# Mutating a minibinder against a putative pre-16S rRNA nuclease

The binder covered a surface made of loops, short stretches of strand and one face of a helix on a putative pre-16S rRNA nuclease from an Acidobacteriota bacterium. All structures and binding changes described here were computed, and none was measured experimentally.

Target sequence: MSAGEGREAPGRTLAVDWGRRRIGLAVSDELGLTVRGLPTVEHIHREADLAAIEDVARRLEARRLLVGRPVHLDGRAGASSREAARFGKALAKRCGLELILWDERLTSVEAGERLREARPGTRVEKPAVDRMAAQILLEDYLRAQDAACDASS

Starting binder, 70 residues: NEARLARRIERRAERRLGRYAKRLGLDDDEELDKYLDENFPENEENSEEIKKIYRRVRRKLRRIARKARQ

Predicted structure:
Amino acid sequence: MSAGEGREAPGRTLAVDWGRRRIGLAVSDELGLTVRGLPTVEHIHREADLAAIEDVARRLEARRLLVGRPVHLDGRAGASSREAARFGKALAKRCGLELILWDERLTSVEAGERLREARPGTRVEKPAVDRMAAQILLEDYLRAQDAACDASS
Amino acid sequence: NEARLARRIERRAERRLGRYAKRLGLDDDEELDKYLDENFPENEENSEEIKKIYRRVRRKLRRIARKARQ
Repeated sequence: MSAGEGREAPGRTLAVDWGRRRIGLAVSDELGLTVRGLPTVEHIHREADLAAIEDVARRLEARRLLVGRPVHLDGRAGASSREAARFGKALAKRCGLELILWDERLTSVEAGERLREARPGTRVEKPAVDRMAAQILLEDYLRAQDAACDASS
Repeated sequence: NEARLARRIERRAERRLGRYAKRLGLDDDEELDKYLDENFPENEENSEEIKKIYRRVRRKLRRIARKARQ
């Protein structure tokens, strides 16, 4: 009941793409069928950031948190990865929610490139980049769950 | 690209709605309608592309839920 069900357990997943200046947010529906972006959180200070995201998690009745850890292309974790993990752990403890730390190799530059490819000729703004990065994070997680379920069949 | 999104949603729904419908109460038509209205709203303010995707997805999800009751 635990391992297989935990991989596809029902409930909304709130994805958090932590950054020093801005925090990107995205959420799934309670069946995990689709993903939508949410307004970004502008950094003020740690307590304010945590409180703002906790409020989002409570209003959405999220059942779990997915926090991205940026890693180098060679897979090594850096200072940003450790800061993201610390933030995620504090947030999960504050909310009383399960935490999933998800390694990602996408950067704000890569997210911006994807947005420009999707809308050629359109100037890409930082908040749109942050929203897209959070959506990519959550969709990547959902696709990994899809693949794991197919392999177990 | 929108067709690919719809197919992905539909495949997930076949696996997840069938598995979890009873636990989430989505085998009840009233609860399913609430879920669909919240997550795939039929809203005149949506673009025509989104309206088409949502109509397709809502129809498919109702079919899956009906099968799960059997």

The target offered a hydrophobic patch at Leu31 and Leu33, flanked by Pro10, Asp29 and Thr34, and an acidic helix face bearing Glu139 and Asp146. The binder's first helix spanned both regions, with further contacts from its second and third helices and its loops. Each mutant was made from the best design so far and compared with it.

## Tyr35Lys + Phe40Tyr

Following Tyr35Lys + Phe40Tyr, the binder was predicted to bind far more weakly. Tyr35, in its second helix, had hydrogen-bonded to target Asp29 and lain against Leu31, while the loop residue Phe40 touched target Thr34. The mutant could not be placed reliably. Trading a ring for a flexible, charged chain beside a leucine may have been costly, but the two mutations were not separated.

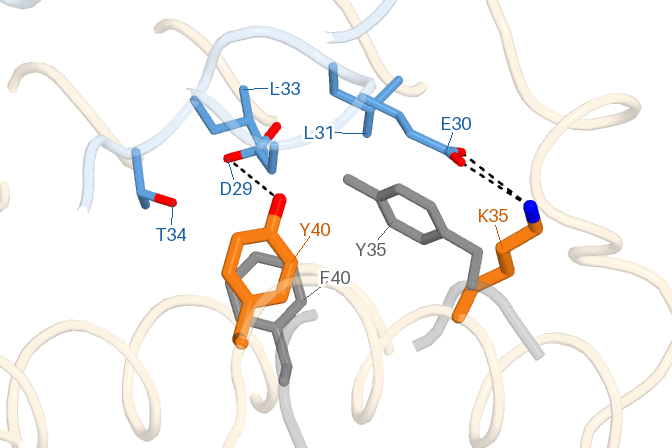
Tyr35Lys + Phe40Tyr near target Asp29, Leu31 and Thr34, with old side chains gray, new ones orange and target residues blue. Here and below, any dashes link polar atoms that lie close in one sampled model; only those that persist from model to model count as bonds in the text.

## Tyr35Ile

Binding was evaluated for Tyr35Ile, which hurt it in the prediction and left the binder's position uncertain. Isoleucine is hydrophobic but short and branched, so it may have fitted against target Asp29 and Leu31 less well than the flat ring.

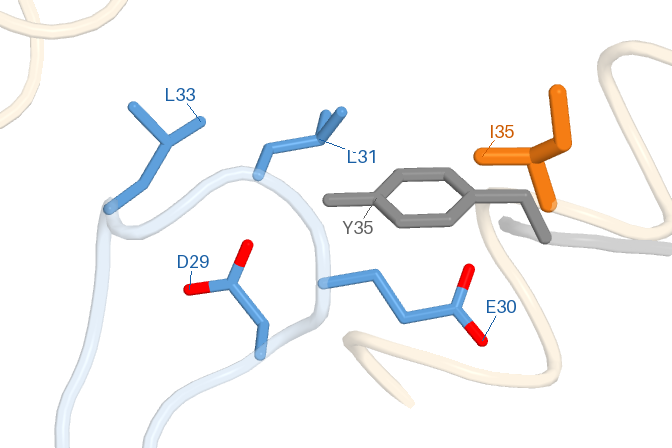
Tyr35Ile beside target Asp29, Glu30 and Leu31.

## Arg8Lys + Arg15Lys

For Arg8Lys + Arg15Lys, the model expected binding to fall. These first-helix arginines had formed salt bridges with target Glu139 and Asp146, respectively, and no dependable pose remained. Lysine keeps the charge, so arginine's reach and broad hydrogen-bonding group probably mattered at one or both sites.

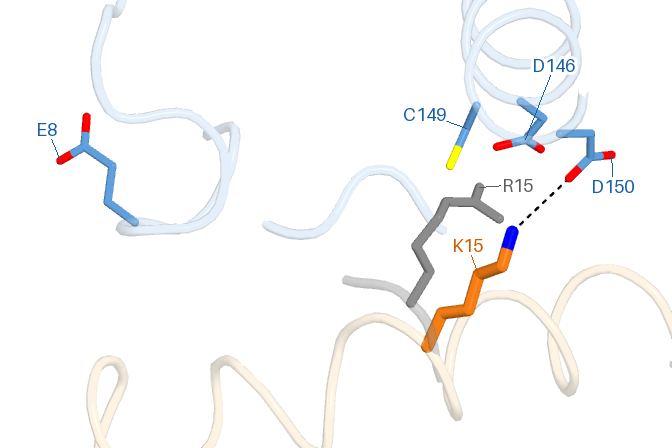
Arg15Lys with target Glu8, Asp146 and Cys149.

## Leu5Arg + Arg23Lys

With Leu5Arg + Arg23Lys, both in the first helix, predicted binding grew stronger. Binder position 5 had no lasting target contact before or after. Lys23 settled against target Pro10, which Arg23 had only grazed, while binder Arg8 and Arg12 lost their salt bridges to target Glu139. These mixed changes did not clearly explain the gain or assign it to either mutation. Both were carried forward.

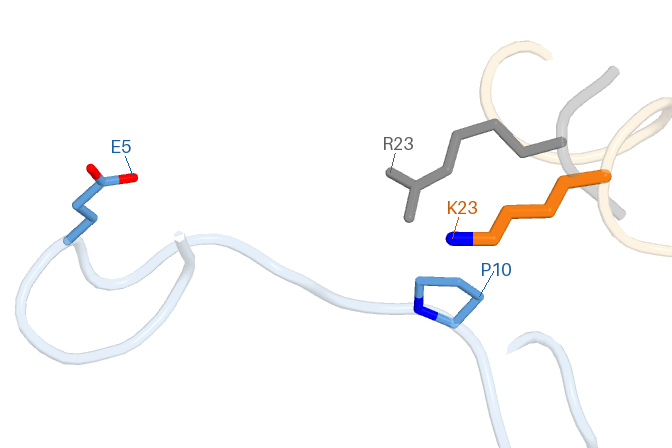
Arg23Lys near target Glu5 and Pro10.

## Arg15Asn + Arg16Phe

Arg15Asn + Arg16Phe greatly hurt computed binding. In the best design so far, both arginines paired with target Glu8. Arg15 also bridged to target Asp146, and Arg16 hydrogen-bonded to the backbone of target Leu31. Neutral replacements cannot form those salt bridges, which may explain why the mutant found no convincing position.

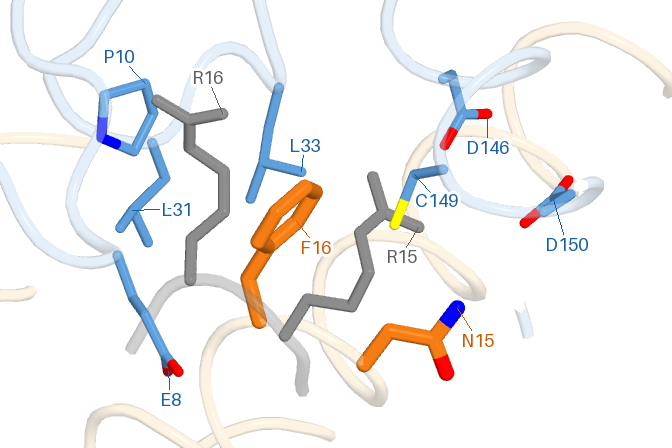
Arg15Asn + Arg16Phe among target Glu8, Leu31, Leu33 and Asp146.

## Lys23Trp + Leu24Tyr

For Lys23Trp + Leu24Tyr, binding was expected to fall sharply. At the end of the binder's first helix, both residues had rested on target Pro10, with Leu24 also reaching Glu30 and Leu31. Two large rings may have crowded this corner, although the mutant's pose was too uncertain to show it.

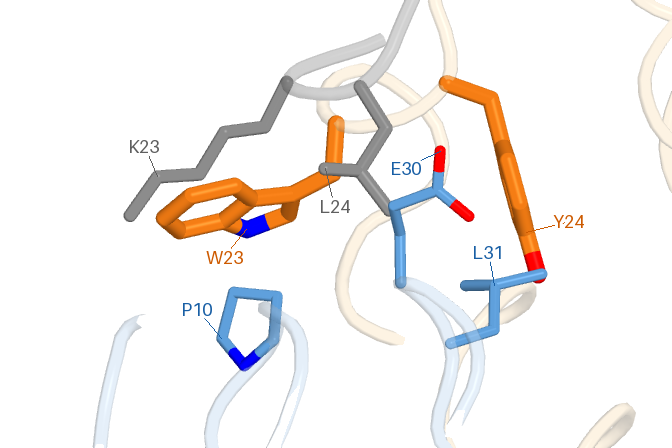
Lys23Trp + Leu24Tyr laid onto the earlier design's pose, near target Pro10, Glu30 and Leu31.

## Arg5Tyr + Ala13Thr

Following Arg5Tyr + Ala13Thr, the binder was modelled as binding far more weakly, with no settled pose. Arg5 had made no steady contact, whereas Ala13, in the middle of the first helix, lay on target Leu33. Threonine adds bulk and polarity and suits helices less well, making it the likelier cause, though it was not tested alone.

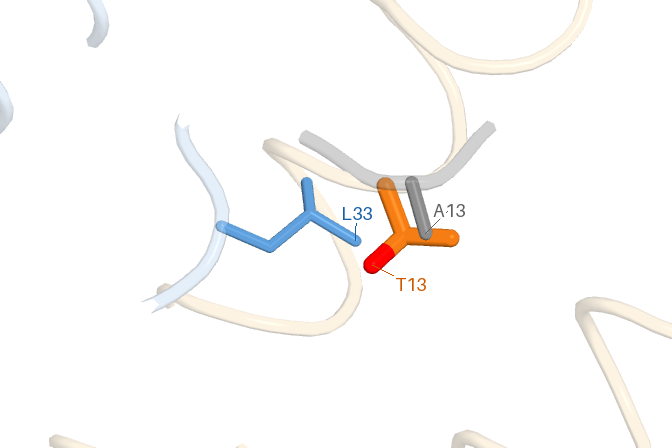
Ala13Thr laid onto the earlier design's pose, beside target Leu33.

## Arg5Gly + Lys23Glu

Arg5Gly + Lys23Glu was predicted to hurt binding greatly. Gly5 made no steady contact, and Glu23 left target Pro10 for Glu8 and Ala9, hydrogen-bonding to the latter's backbone. Binder Glu38 gained a salt bridge to target Arg36, but binder Arg11 and Arg15 lost theirs to target Asp150 and Glu8. An acid beside Glu8 may have disturbed the charge pairing, and glycine may have loosened the helix.

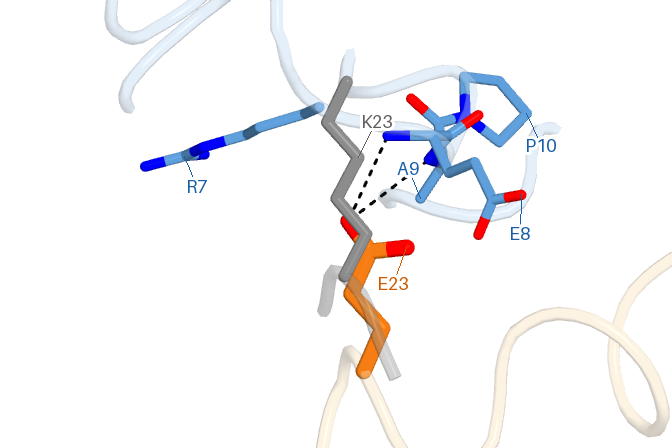
Lys23Glu with target Arg7, Glu8, Ala9 and Pro10.

## Tyr35Met + Glu38Thr

The model expected binding to drop steeply for Tyr35Met + Glu38Thr and could not dock the mutant with confidence. Methionine removed the ring from target Asp29 and Leu31, and threonine removed the acid that had paired with target Arg12. Either change in the second helix could have been responsible.

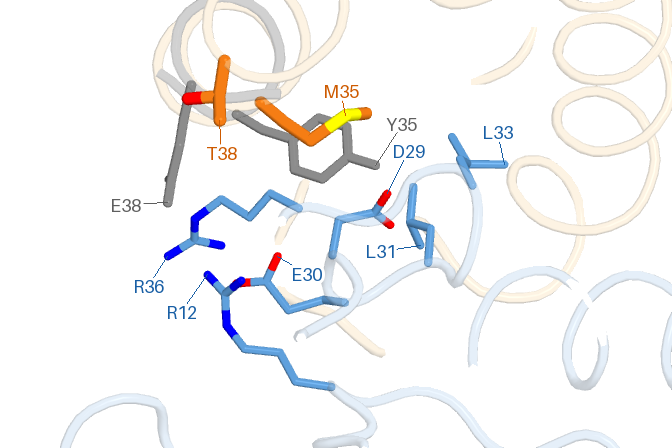
Tyr35Met + Glu38Thr near target Arg12, Asp29, Glu30 and Leu31.

## Tyr35Trp + Tyr54Phe

After Tyr35Trp + Tyr54Phe, predicted binding was far weaker and the pose was unresolved. Tryptophan may have been too large for the tyrosine's place against target Asp29 and Leu31. Tyr54, in the third helix, had no steady target contact, but an effect on the binder's own fold could not be excluded.

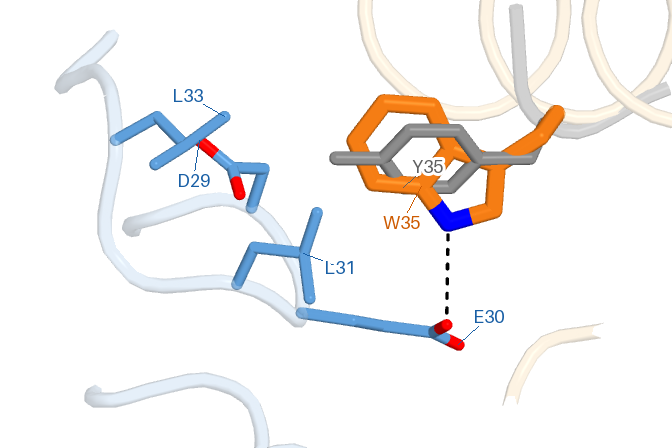
Tyr35Trp beside target Asp29, Leu31 and Leu33.

## Lys23Met + Leu61Arg

Binding was evaluated for Lys23Met + Leu61Arg, which greatly reduced it in the model and gave no reliable pose. Lys23 had touched target Pro10, and Leu61 had reached from the third helix to target Leu33. Methionine can imitate lysine's hydrocarbon stem, so a charge introduced at the hydrophobic patch was the more plausible, though unproven, cause.

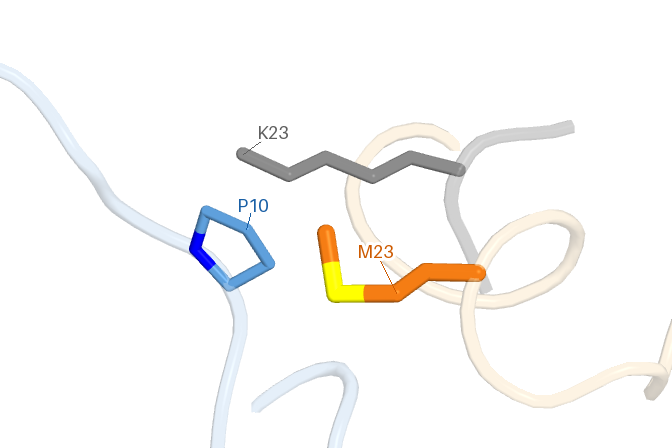
Lys23Met laid onto the earlier design's pose, next to target Pro10.

## Tyr35Phe

For Tyr35Phe, binding was predicted to fall a long way, and the binder's placement became uncertain. The mutation removed only the hydroxyl from a side chain that had hydrogen-bonded to target Asp29. In this particular sequence, that bond may have helped hold the second helix in place.

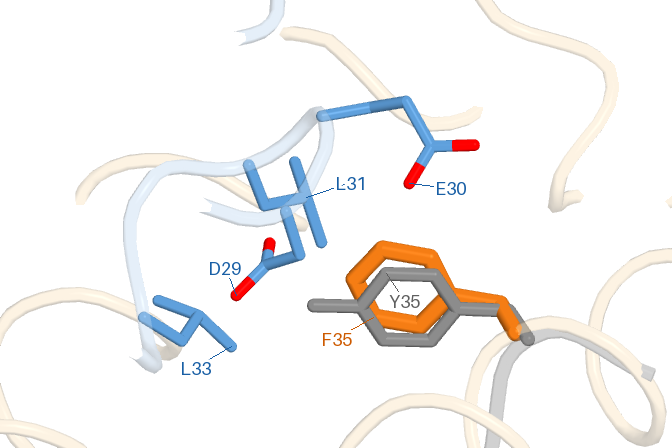
Tyr35Phe laid onto the earlier design's pose, with target Asp29, Glu30 and Leu31.

## Gly18Arg

Following Gly18Arg, the binder was expected to bind far more weakly, and no trustworthy pose emerged. Gly18, in the first helix, had no steady target contact, so contacts did not explain the loss. A long, charged side chain might have disturbed the binder's own packing.

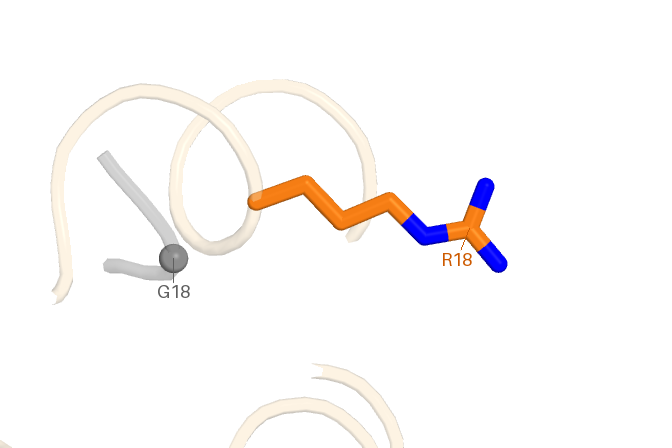
Gly18Arg, with no target residue close enough to be drawn.

## Arg15Asn

Arg15Asn alone severely hurt computed binding and left no clear pose. Arg15 had linked target Glu8 and Asp146 while lying against Cys149, and short, neutral asparagine is poorly suited to that span. This mutation was therefore enough for a large predicted loss without Arg16Phe.

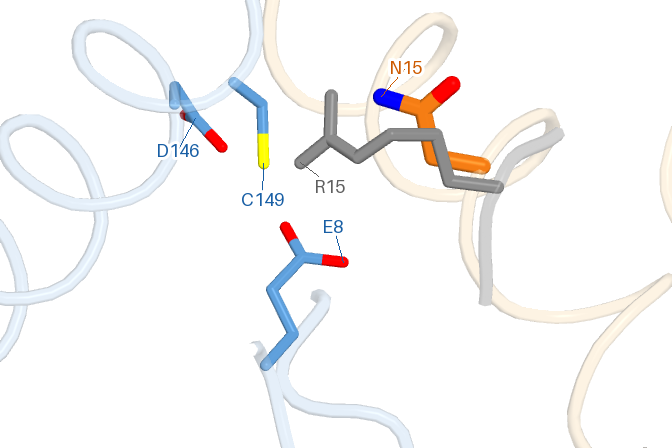
Arg15Asn laid onto the earlier design's pose, with target Glu8, Asp146 and Cys149.

## Ala13Leu

For Ala13Leu, the model expected a large fall in binding and could not position the binder reliably. Leucine is hydrophobic and favors helices, so size was the probable problem. Together with the earlier threonine mutant, this suggested that target Leu33 left room for little more than alanine's methyl group.

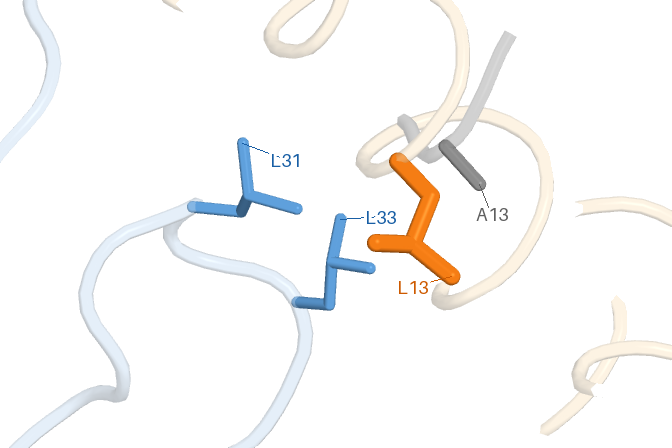
Ala13Leu laid onto the earlier design's pose, against target Leu31 and Leu33.

## Arg16Gln + Phe40Met

With Arg16Gln + Phe40Met, predicted binding was far weaker, and the binder shifted. Gln16 touched target Leu31 and Leu33 but lacked the salt bridge to Glu8 and the hydrogen bond to the Leu31 backbone. Met40 kept target Thr34 but lost Leu33. Binder Arg12 moved its backbone hydrogen bond from target Leu33 to Gly32, and binder Arg11 and Arg15 lost salt bridges. The arginine network apparently loosened, though neither mutation could be singled out.

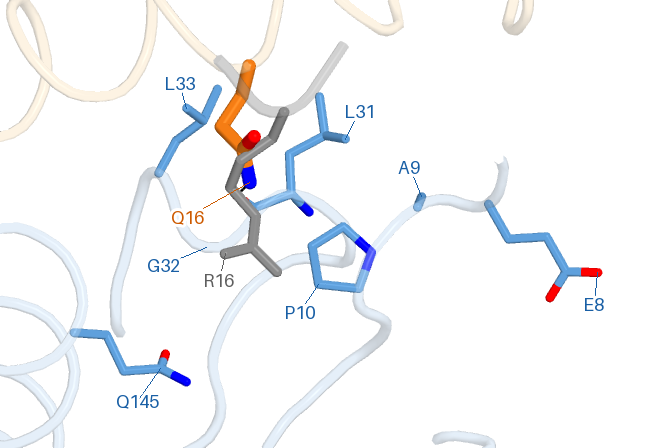
Arg16Gln among target Glu8, Leu31, Leu33 and Gln145.

## Tyr20Phe

Tyr20Phe greatly hurt binding in the prediction. This first-helix ring stayed on target Pro10 and gained contact with Leu31, but its hydrogen bond to the backbone of target Glu8 disappeared. Binder Arg8 also lost contact with target Arg143. The hydroxyl probably secured the target's N-terminal loop in a way that extra hydrophobic contact could not replace.

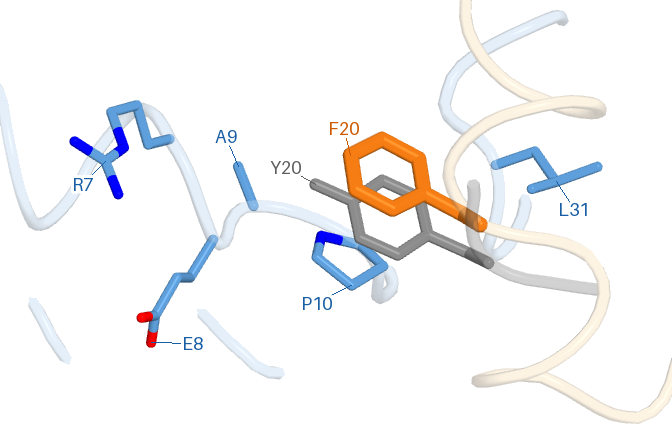
Tyr20Phe with target Glu8, Ala9, Pro10 and Leu31.

## Gly18Pro

For Gly18Pro, binding was expected to rise. Neither residue touched the target steadily, and binder Phe40 lost its contact with target Leu33, so the contacts offered no explanation. Proline often disrupts helices, but here it may have fixed a useful local bend, which arginine would not enforce. The mutation was carried forward.

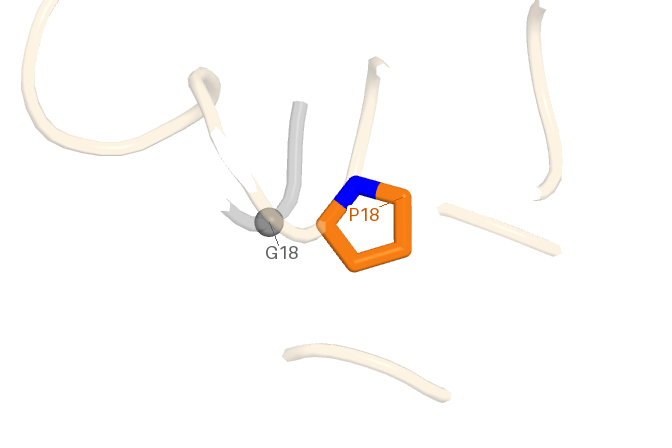
Gly18Pro, with no target residue near enough to be shown.

## Asp33Glu + Tyr35Phe

Following Asp33Glu + Tyr35Phe, both in the second helix, the binder was predicted to bind more strongly. Binder position 33 remained without steady contact. Phe35 gave up target Asp29 but stayed against Glu30 and Leu31. Binder Glu38 exchanged its salt bridge to target Arg12 for a hydrogen bond from its own backbone, and binder Asn39 bonded to that arginine too. Binder Tyr20 gained a hydrogen bond to the side chain of target Glu8.

These new bonds may have offset the missing hydroxyl. Tyr35Phe had earlier caused a large predicted loss, so its effect seemingly depended on Glu33, Pro18 or both. Both new mutations were kept.

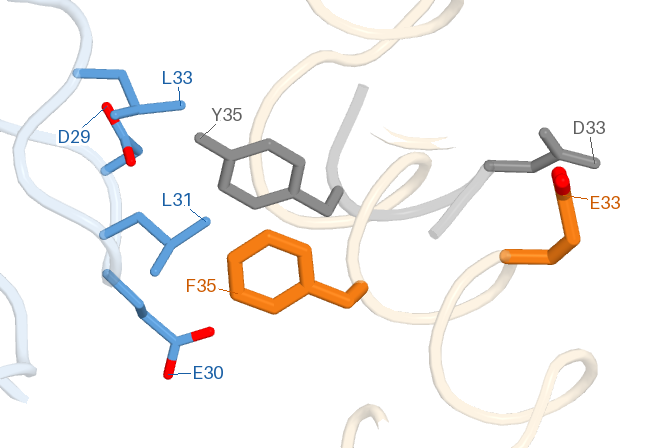
Asp33Glu + Tyr35Phe, with target Asp29, Glu30, Leu31 and Leu33.

## The final design

The best design overall carried Leu5Arg + Gly18Pro + Arg23Lys + Asp33Glu + Tyr35Phe. It was predicted to bind far more strongly than the start, through a confidently modelled interface.

Final sequence: NEARRARRIERRAERRLPRYAKKLGLDDDEELEKFLDENFPENEENSEEIKKIYRRVRRKLRRIARKARQ

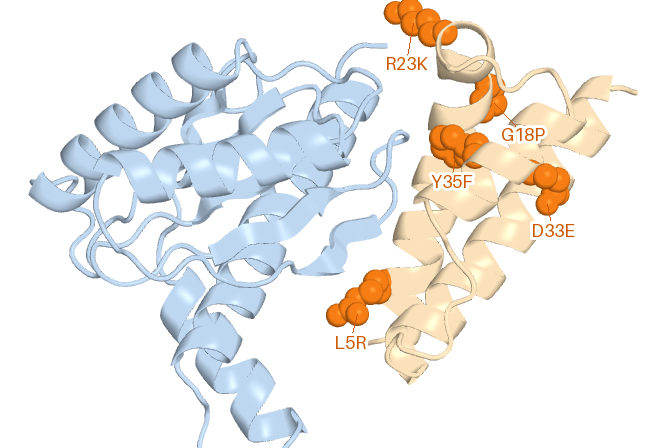
The final complex, with the target pale blue, the binder pale orange and side chains that differ from the start as orange spheres.

## What the predictions favored on this target

The predictions favored a close hydrophobic fit around target Leu31 and Leu33, supplied by binder Ala13, Leu17, Leu24, Phe35 and Leu61. Position 13 was best kept small, and the mutant with a charge at position 61 fared poorly.

Around that patch, they favored arginines facing the target's acids. In the final model, binder Arg8 and Arg12 paired with target Glu139, binder Arg12, Arg15 and Arg16 with Asp146, and binder Arg15, Arg16 and Arg19 with Glu8. Binder Arg12 and Arg16 also hydrogen-bonded to the backbone of the target's leucines. Every mutant replacing Arg8, Arg15 or Arg16 lost predicted binding, even with lysine, although only position 15 was tested alone.

Binder position 20 favored tyrosine, with its hydroxyl directed at target Glu8. Position 35 favored a six-membered aromatic ring against target Leu31, with the value of a hydroxyl depending on the surrounding sequence. The predictions argued against bulk at position 13 and neutral replacements for the central arginines and, less firmly, against large rings or an acid at the binder's contact with target Pro10. They also cautioned against treating positions outside the interface as neutral, since binder position 18 moved predicted binding in both directions.